Scientist: How does a binder grip a surface where acidic side chains crowd around a few hydrophobic ones? That is the problem at this site on a DUF6630 domain-containing protein from Hymenobacter.

The target: MNSTSLNQFIQLFTLDDAAATQRVSERLALVLRNPEMYAERFAEELEERGIVAPLPPQELRDIALIDALLSEDLAWESDWNDTAPTIAEGLNEILAQQKRAARLKPTTLAGRREPGPEQLDTVHDALEKLGLALVLFTLDSDSYPLGIVAEEQVEQVRALAGELGFEVVVY

The starting 83-residue minibinder: DDDEDDEGLSPWERERRERRRRYRRLREEFEGLTYEEGEAELERLREEYGDDDAYMRMIRRSLLAILEENEERERERREERRR

A model of the two together, with the target as the first chain:
């Protein structure tokens, strides 16, 4: 595990928040180095997800990334049937945490119920107009854990996630 | 229409548009499938793309949800007719 790459990856989500970068990086360094201790320390959070038996380390690290970012309000977990306006409201919480001035305008997005992948495409298109990109994290459930990065950093997200062993989809 | 102007796009932008087009084709196909046909098609997709493609895993879960929703709606319709 390369701690410089981990910090660089996390900074794509935390930006200039050094304290958040440190907290998230320390949490993820634990899961990467000692998954058994991570599972013990965060057992309550895992139980809230219905996880009461050991997971393969790969699955655990993907969940740890989601939970670490959620703990900092840098991710938002959509239900499978949320509409684009609802998702946009959640993503605006991330934008606020990142101290960005830009906001999605939920009232301009179609409120029709459509399959989840199309809702994510809709909100990504709106983010793209702001110079931003949607990131989908890996969770084996009916929800969509989402994050936001700068559009110009999309290739960096892919490269660092791959190097670190995190499974993400970048829009 | 996302697929009308692929020239001038980076390889990444082309990949994104192709993923979007692929999902739309699959969704339309699955709306017309029985549950059993859909399960067979999901297995074919798993064999074609493997389990290494996170996007395709998400797509397969979404398509399964469509099949399950259709099956639940048919069950509800059959129960309503019996009342």
């Amino acid at each position: 595990m390369n701690s410089t790459s981990l910090n660089q990856f996390i900074q794509l989500f935390t930006l200039d928040d050094a304290a958040a970068t440190q907290r998230v990086s320390e949490r993820l360094a634990l899961v990467l180095r000692n998954p058994e201790m991570y599972a013990e320390r965060f057992a309550e959070e895992l139980e809230e997800r219905g996880i009461v038996a050991p997971l393969p380390p790969q699955e655990l690290r993907d969940i740890a990334l989601i939970d670490a970012l959620l703990s900092e309000d840098l991710a938002w977990e959509s239900d499978w049937n949320d509409t684009a306006p609802t998702i946009a409201e959640g993503l605006n919480e991330i934008l606020a945490q990142q101290k960005r001035a830009a906001r999605l305008k939920p009232t301009t997005l179609a409120g029709r119920r459509e399959p989840g992948p199309e809702q994510l495409d809709t909100v990504h298109d709106a983010l793209e107009k702001l110079g931003l990109a949607l990131v989908l994290f890996t969770l084996d459930s009916d929800s969509y854990p989402l994050g936001i990065v700068a559009e110009e950093q999309v290739e960096q997200v892919r490269a660092l996630a791959g190097e670190l062993g995190f499974e993400v989809v970048v829009y | 229409d996302d697929d009308e102007d692929d020239e001038g796009l980076s390889p990444w932008e082309r990949e994104r548009r192709e993923r979007r087009r692929r999902y739309r084709r699959l969704r339309e196909e699955f709306e017309g499938l029985t549950y059993e046909e859909g399960e067979a098609e999901l297995e074919r997709l798993r064999e074609e793309y493997g389990d290494d493609d996170a996007y395709m895993r998400m797509i397969r879960r979404s398509l399964l949800a469509i099949l399950e929703e259709n099956e639940e709606r048919e069950r509800e319709r059959r129960e309503e007719r019996r009342r």

Colleague: The binder's helix 1 lies along target D121, E128 and R158, while helix 3 covers target P117, L136 and Y144. Every structure and every gain, loss or tie here is a computed estimate, not a measurement.

Scientist: Call the best binder so far the parent. Do the binder mutations E15I/A54M strengthen or weaken the complex?

Colleague: They weaken it greatly in the prediction, and no reliable pose emerges. In the parent, E15 forms a salt bridge with target R158, which isoleucine cannot do, and A54 rests against target E167. Either mutation could be responsible.

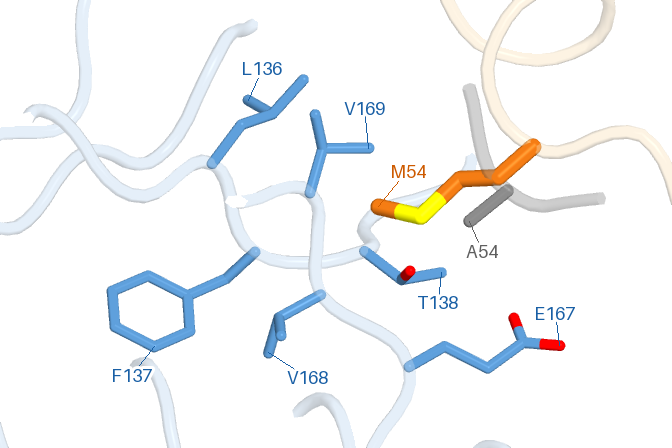
A54M near target T138, E167 and V169, with the old side chain gray, the new one orange and target residues blue. In every panel, a dashed line is a polar contact in that particular model; the text counts only contacts that most of the models share.

Scientist: Could you tell me whether W12R/E13R/M58L/S62P makes a weaker or stronger binder?

Colleague: Stronger, as modelled, so this becomes the parent. On helix 1, R12 gives up tryptophan's contact with target R158 but keeps V154, pairs with E151 and hydrogen-bonds to the Y171 backbone. Position 13 turns repulsion from target E128 and E151 into a salt bridge with E128. On helix 3, L58 keeps methionine's partners and adds a backbone hydrogen bond to target Y144, while P62 extends from target P117 to W80 and G116. Better charge matching plausibly helps, but the credit can't be divided.

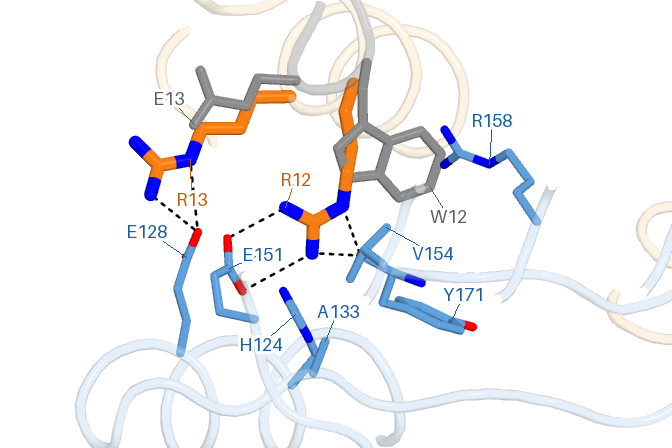
W12R/E13R with target E128, E151, V154, R158 and Y171.

Scientist: With L58Y, is the complex more or less stable?

Colleague: Less stable, by prediction. Tyrosine keeps target L136 and Y144 and reaches L120, but loses P117 and the backbone hydrogen bond. The rigid ring probably fits this hydrophobic patch poorly.

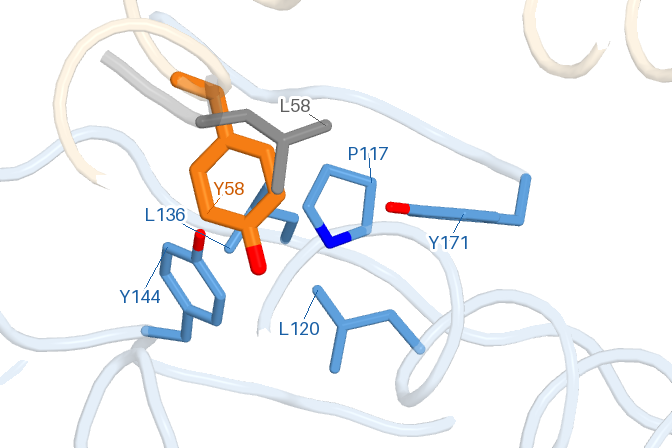
L58Y among target P117, L120, L136 and Y144.

Scientist: Does R12Y strengthen or weaken the complex?

Colleague: Neither, in the model, so the parent stays. Tyrosine lies against target V154 and R158, much as tryptophan does at the start. Arginine's bonds to target E151 and Y171 go, but binder R13 picks up E151, which may compensate.

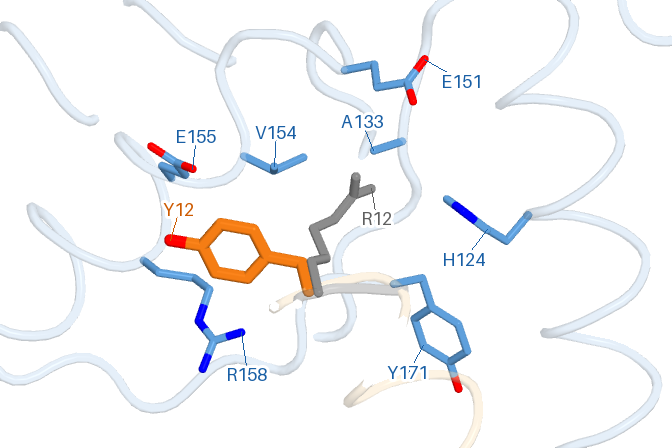
R12Y beside target E151, V154, R158 and Y171.

Scientist: I wonder whether D52Y/A54M gives a weaker binder.

Colleague: Yes, it is predicted to be weaker. Loop residue D52 only grazes the target, whereas tyrosine reaches its Q58 and E59. M54 spreads over target L136, F137, T138 and V169, but loses alanine's contact and backbone hydrogen bond with E167. That loss may matter, though the two mutations aren't separated.

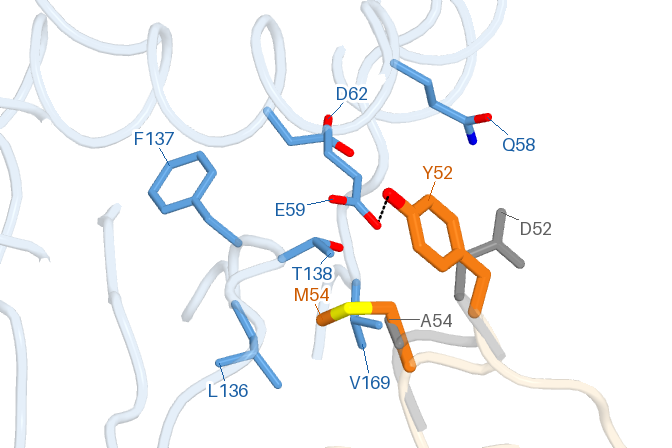
A54M/D52Y with target Q58, E59, L136, F137, T138 and V169.

Scientist: If A54D goes in alone, is the complex more or less stable?

Colleague: The computed complex is less stable. Aspartate hydrogen-bonds to target T138 and touches V169, but replaces the backbone bond to E167 with a nearby like charge. Binder R57 also loses its salt bridge to target D140. Repulsion is a likely contributor.

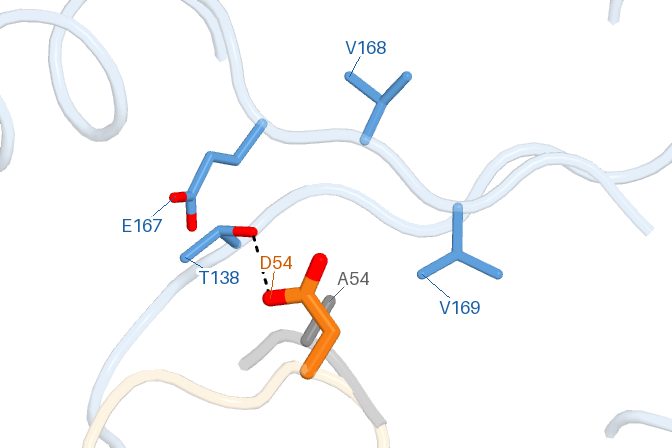
A54D near target T138, E167 and V169.

Scientist: Does R19L/L58M strengthen or weaken the complex?

Colleague: It strengthens it in the prediction, and both mutations carry forward. Binder R19 only brushes the target's C-terminal residues, and leucine makes no lasting contact. The restored methionine keeps all of L58's interactions and adds target L120. Its flexible chain may fill the patch better, although R19L could also contribute.

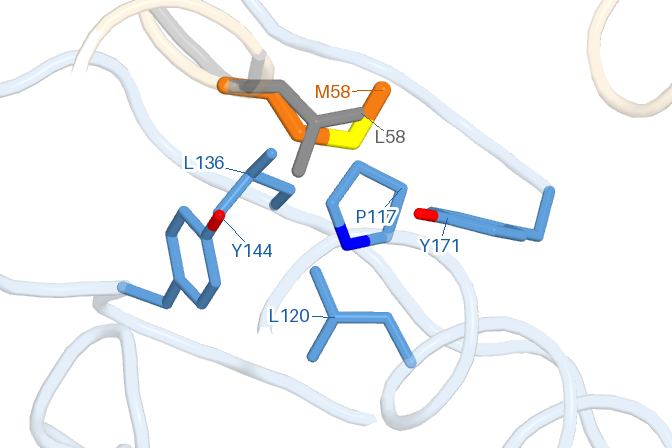
L58M among target P117, L120, L136 and Y144.

Scientist: Can you tell me whether R13N/R24E/A54V/R61V makes a weaker binder?

Colleague: Much weaker, as computed. N13 and V61 lose salt bridges to target E128 and D142, and E24 puts a negative charge near target E118. V54 trades target E167 and V168 for V169. Stripping three arginines from an acidic interface probably hurts, but no single mutation can be blamed.

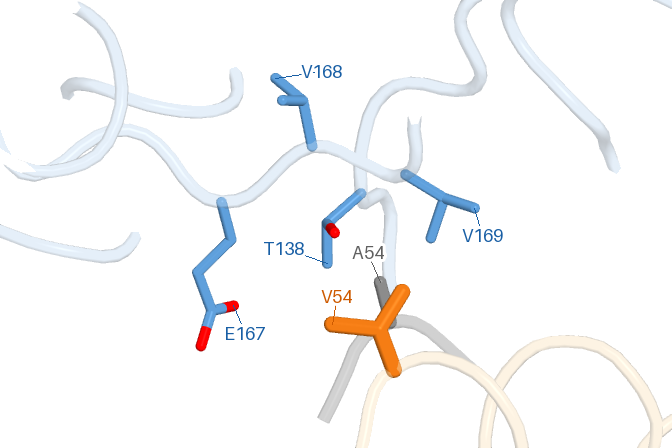
A54V beside target T138, E167, V168 and V169.

Scientist: Would R57Q leave the complex more or less stable?

Colleague: About equally stable in the model, so the parent keeps R57. Arginine leans on target T138 and D140, while glutamine hydrogen-bonds to the L139 backbone. The exchange seems even.

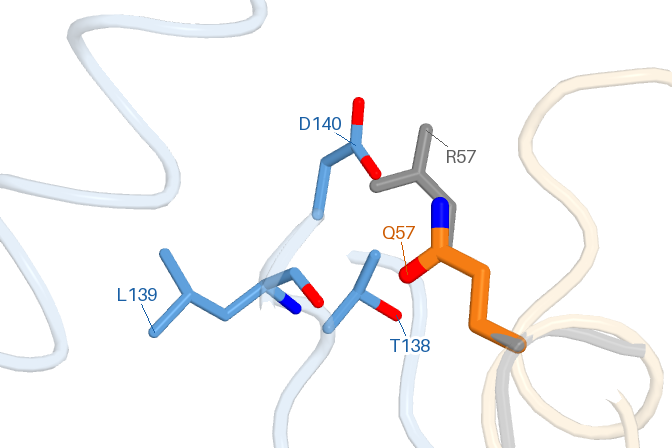
R57Q near target T138, L139 and D140.

Scientist: Does R13H/R16Q/Y55F/M58W strengthen or weaken the complex?

Colleague: The prediction is a severe weakening, with no trustworthy pose. The parent's R13 and R16 both pair with target E128, and R16 also engages H124 and Y171. Binder Y55 hardly meets the target, but M58 sits in its hydrophobic patch. Lost charges and tryptophan's bulk are both suspects.

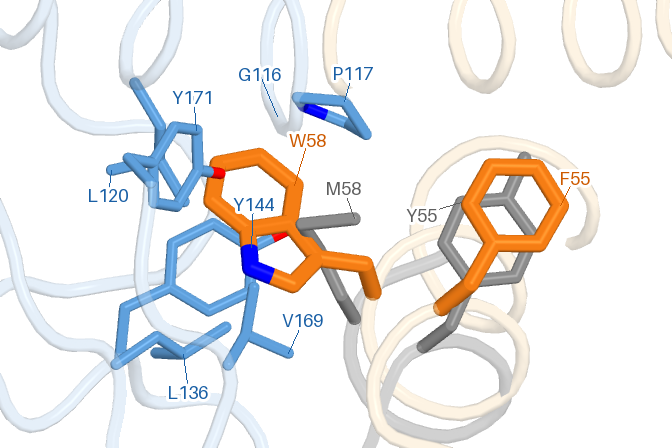
M58W/Y55F, laid onto the parent's pose, with target P117, L136, Y144 and V169.

Scientist: And is the Y23R mutant a weaker binder or a stronger one?

Colleague: Far weaker, by prediction. On helix 1, arginine still touches target P117, as tyrosine does, and adds salt bridges to E118 and D121. Elsewhere, binder R16 loses its hydrogen bond to target H124, M58 loses target L120, and binder R20 nears the positive target R112. I infer that the ring against the proline helps seat both helices.

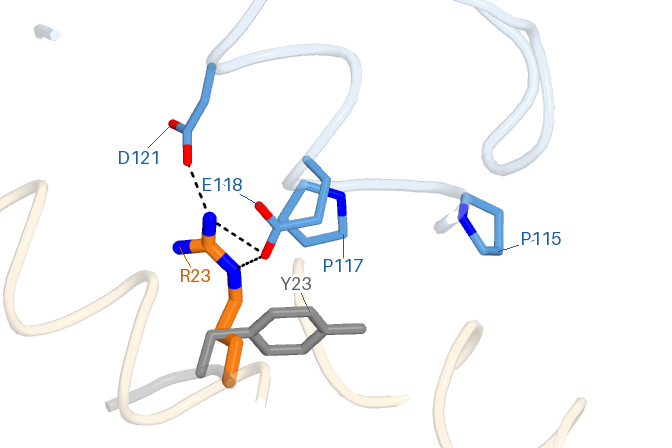
Y23R beside target P117, E118 and D121.

Scientist: With R13H by itself, is the complex more or less stable?

Colleague: Its modelled stability is about the same, and the parent stands. Histidine replaces the salt bridge to target E128 with a hydrogen bond, which apparently suffices. So this mutation alone doesn't explain the earlier collapse of the mutant containing it.

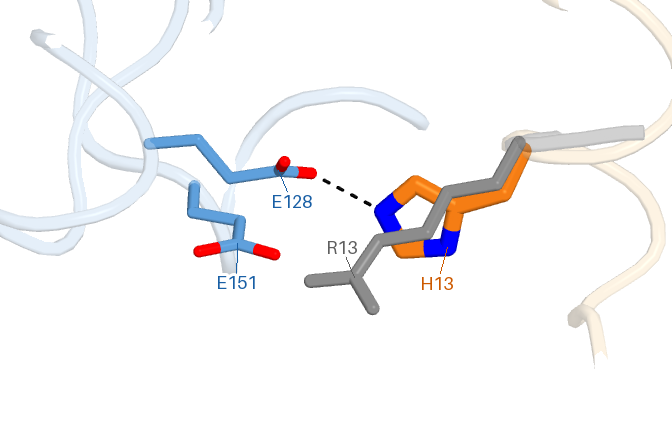
R13H near target E128 and E151.

Scientist: Does M58V/P62S strengthen or weaken the complex?

Colleague: It sharply weakens the predicted complex, leaving the pose uncertain. In the parent, both residues contact target P117, and P62 also meets W80. Valine is shorter than methionine and serine more polar than proline, so together they may erode the hydrophobic contact.

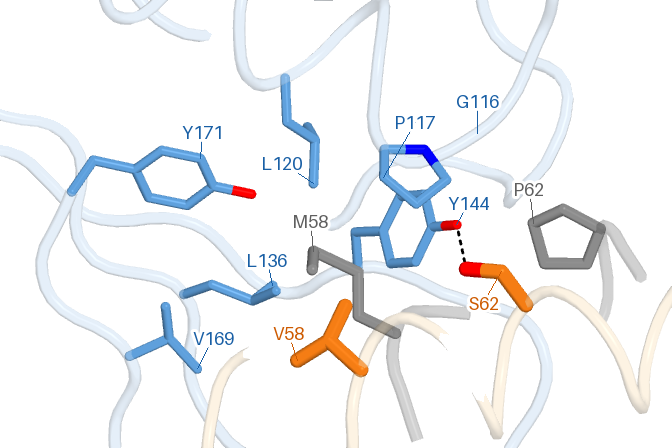
M58V/P62S with target P117, L120, L136 and Y144.

Scientist: I wonder whether D52R makes the binder weaker.

Colleague: Stronger, in fact, according to the model, and it becomes the parent. Where aspartate scarcely touches, R52 forms a salt bridge with target D62, lies against Q58 and E167, and makes hydrogen bonds involving the backbone with T138 and G165. Binder A54 loses its hold on target E167, but the long, positive side chain seems to more than repay that.

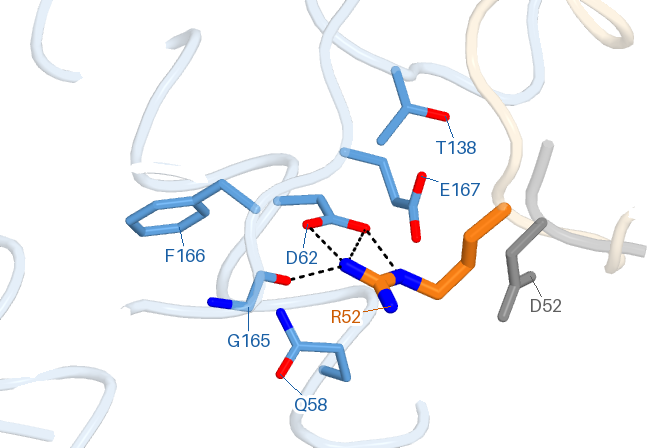
D52R among target Q58, D62, T138, G165 and E167.

Scientist: If R16N/R20F/A54N/M58T goes in, is the complex more or less stable?

Colleague: Far less stable, as predicted, with no dependable pose. The mutant removes the arginines that pair with target E128, D121 and D125, enlarges the alanine beside target T138 and V168, and puts a short polar residue in the hydrophobic patch. Any of these could contribute.

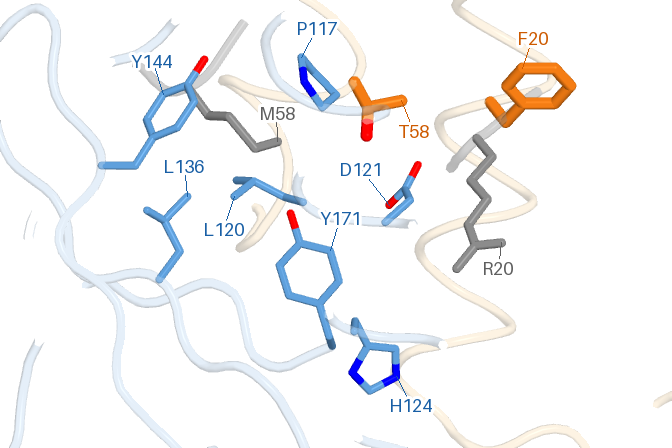
R20F/M58T, laid onto the parent's pose, with target P117, L120, D121 and Y144.

Scientist: Does D53S/A54F/Y55N/M58I strengthen or weaken the complex?

Colleague: It weakens it greatly in the model. S53 removes a like charge near target E167, but neither it nor N55 makes steady contact. F54 meets target V169 and Y171 instead of T138 and V168, and I58 loses side-chain packing on target Y144. Binder E15 and R16 also lose their salt bridges to target R158 and E128, suggesting that the binder shifts.

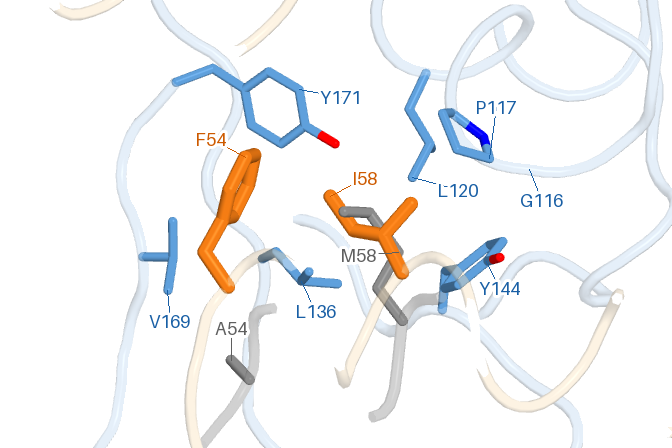
M58I/A54F with target P117, L136, Y144, V169 and Y171.

Scientist: Which design is best overall?

Colleague: The one carrying W12R/E13R/R19L/D52R/S62P. It is predicted to bind far better than the start, with a confidently modelled interface.

Its sequence: DDDEDDEGLSPRRRERRELRRRYRRLREEFEGLTYEEGEAELERLREEYGDRDAYMRMIRRPLLAILEENEERERERREERRR

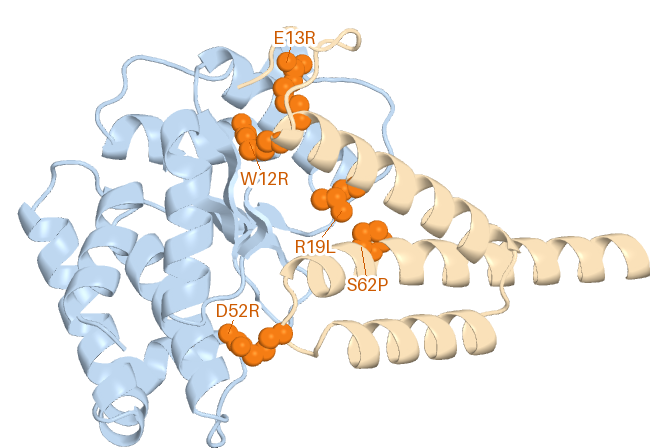
The final complex, with the target pale blue, the binder pale orange and side chains that differ from the start as orange spheres.

Scientist: So what does this target want from a binder?

Colleague: The predictions favor a hydrophobic center ringed by matched charges. Binder M58 fills the patch of target P117, L120, L136 and Y144, with Y23 and P62 also against P117. Arginine at binder 52 reaches target D62. Binder R16, R20 and R61 pair with target acids and E15 with target R158, though none of these four is changed alone. Binder positions 12, 13 and 57 tolerate tyrosine, histidine and glutamine, respectively.

The predictions argue against tyrosine at 58, aspartate at 54 and arginine at 23, despite its extra salt bridges. Alanine looks safest at 54, although the evidence against other replacements comes only from combined mutations.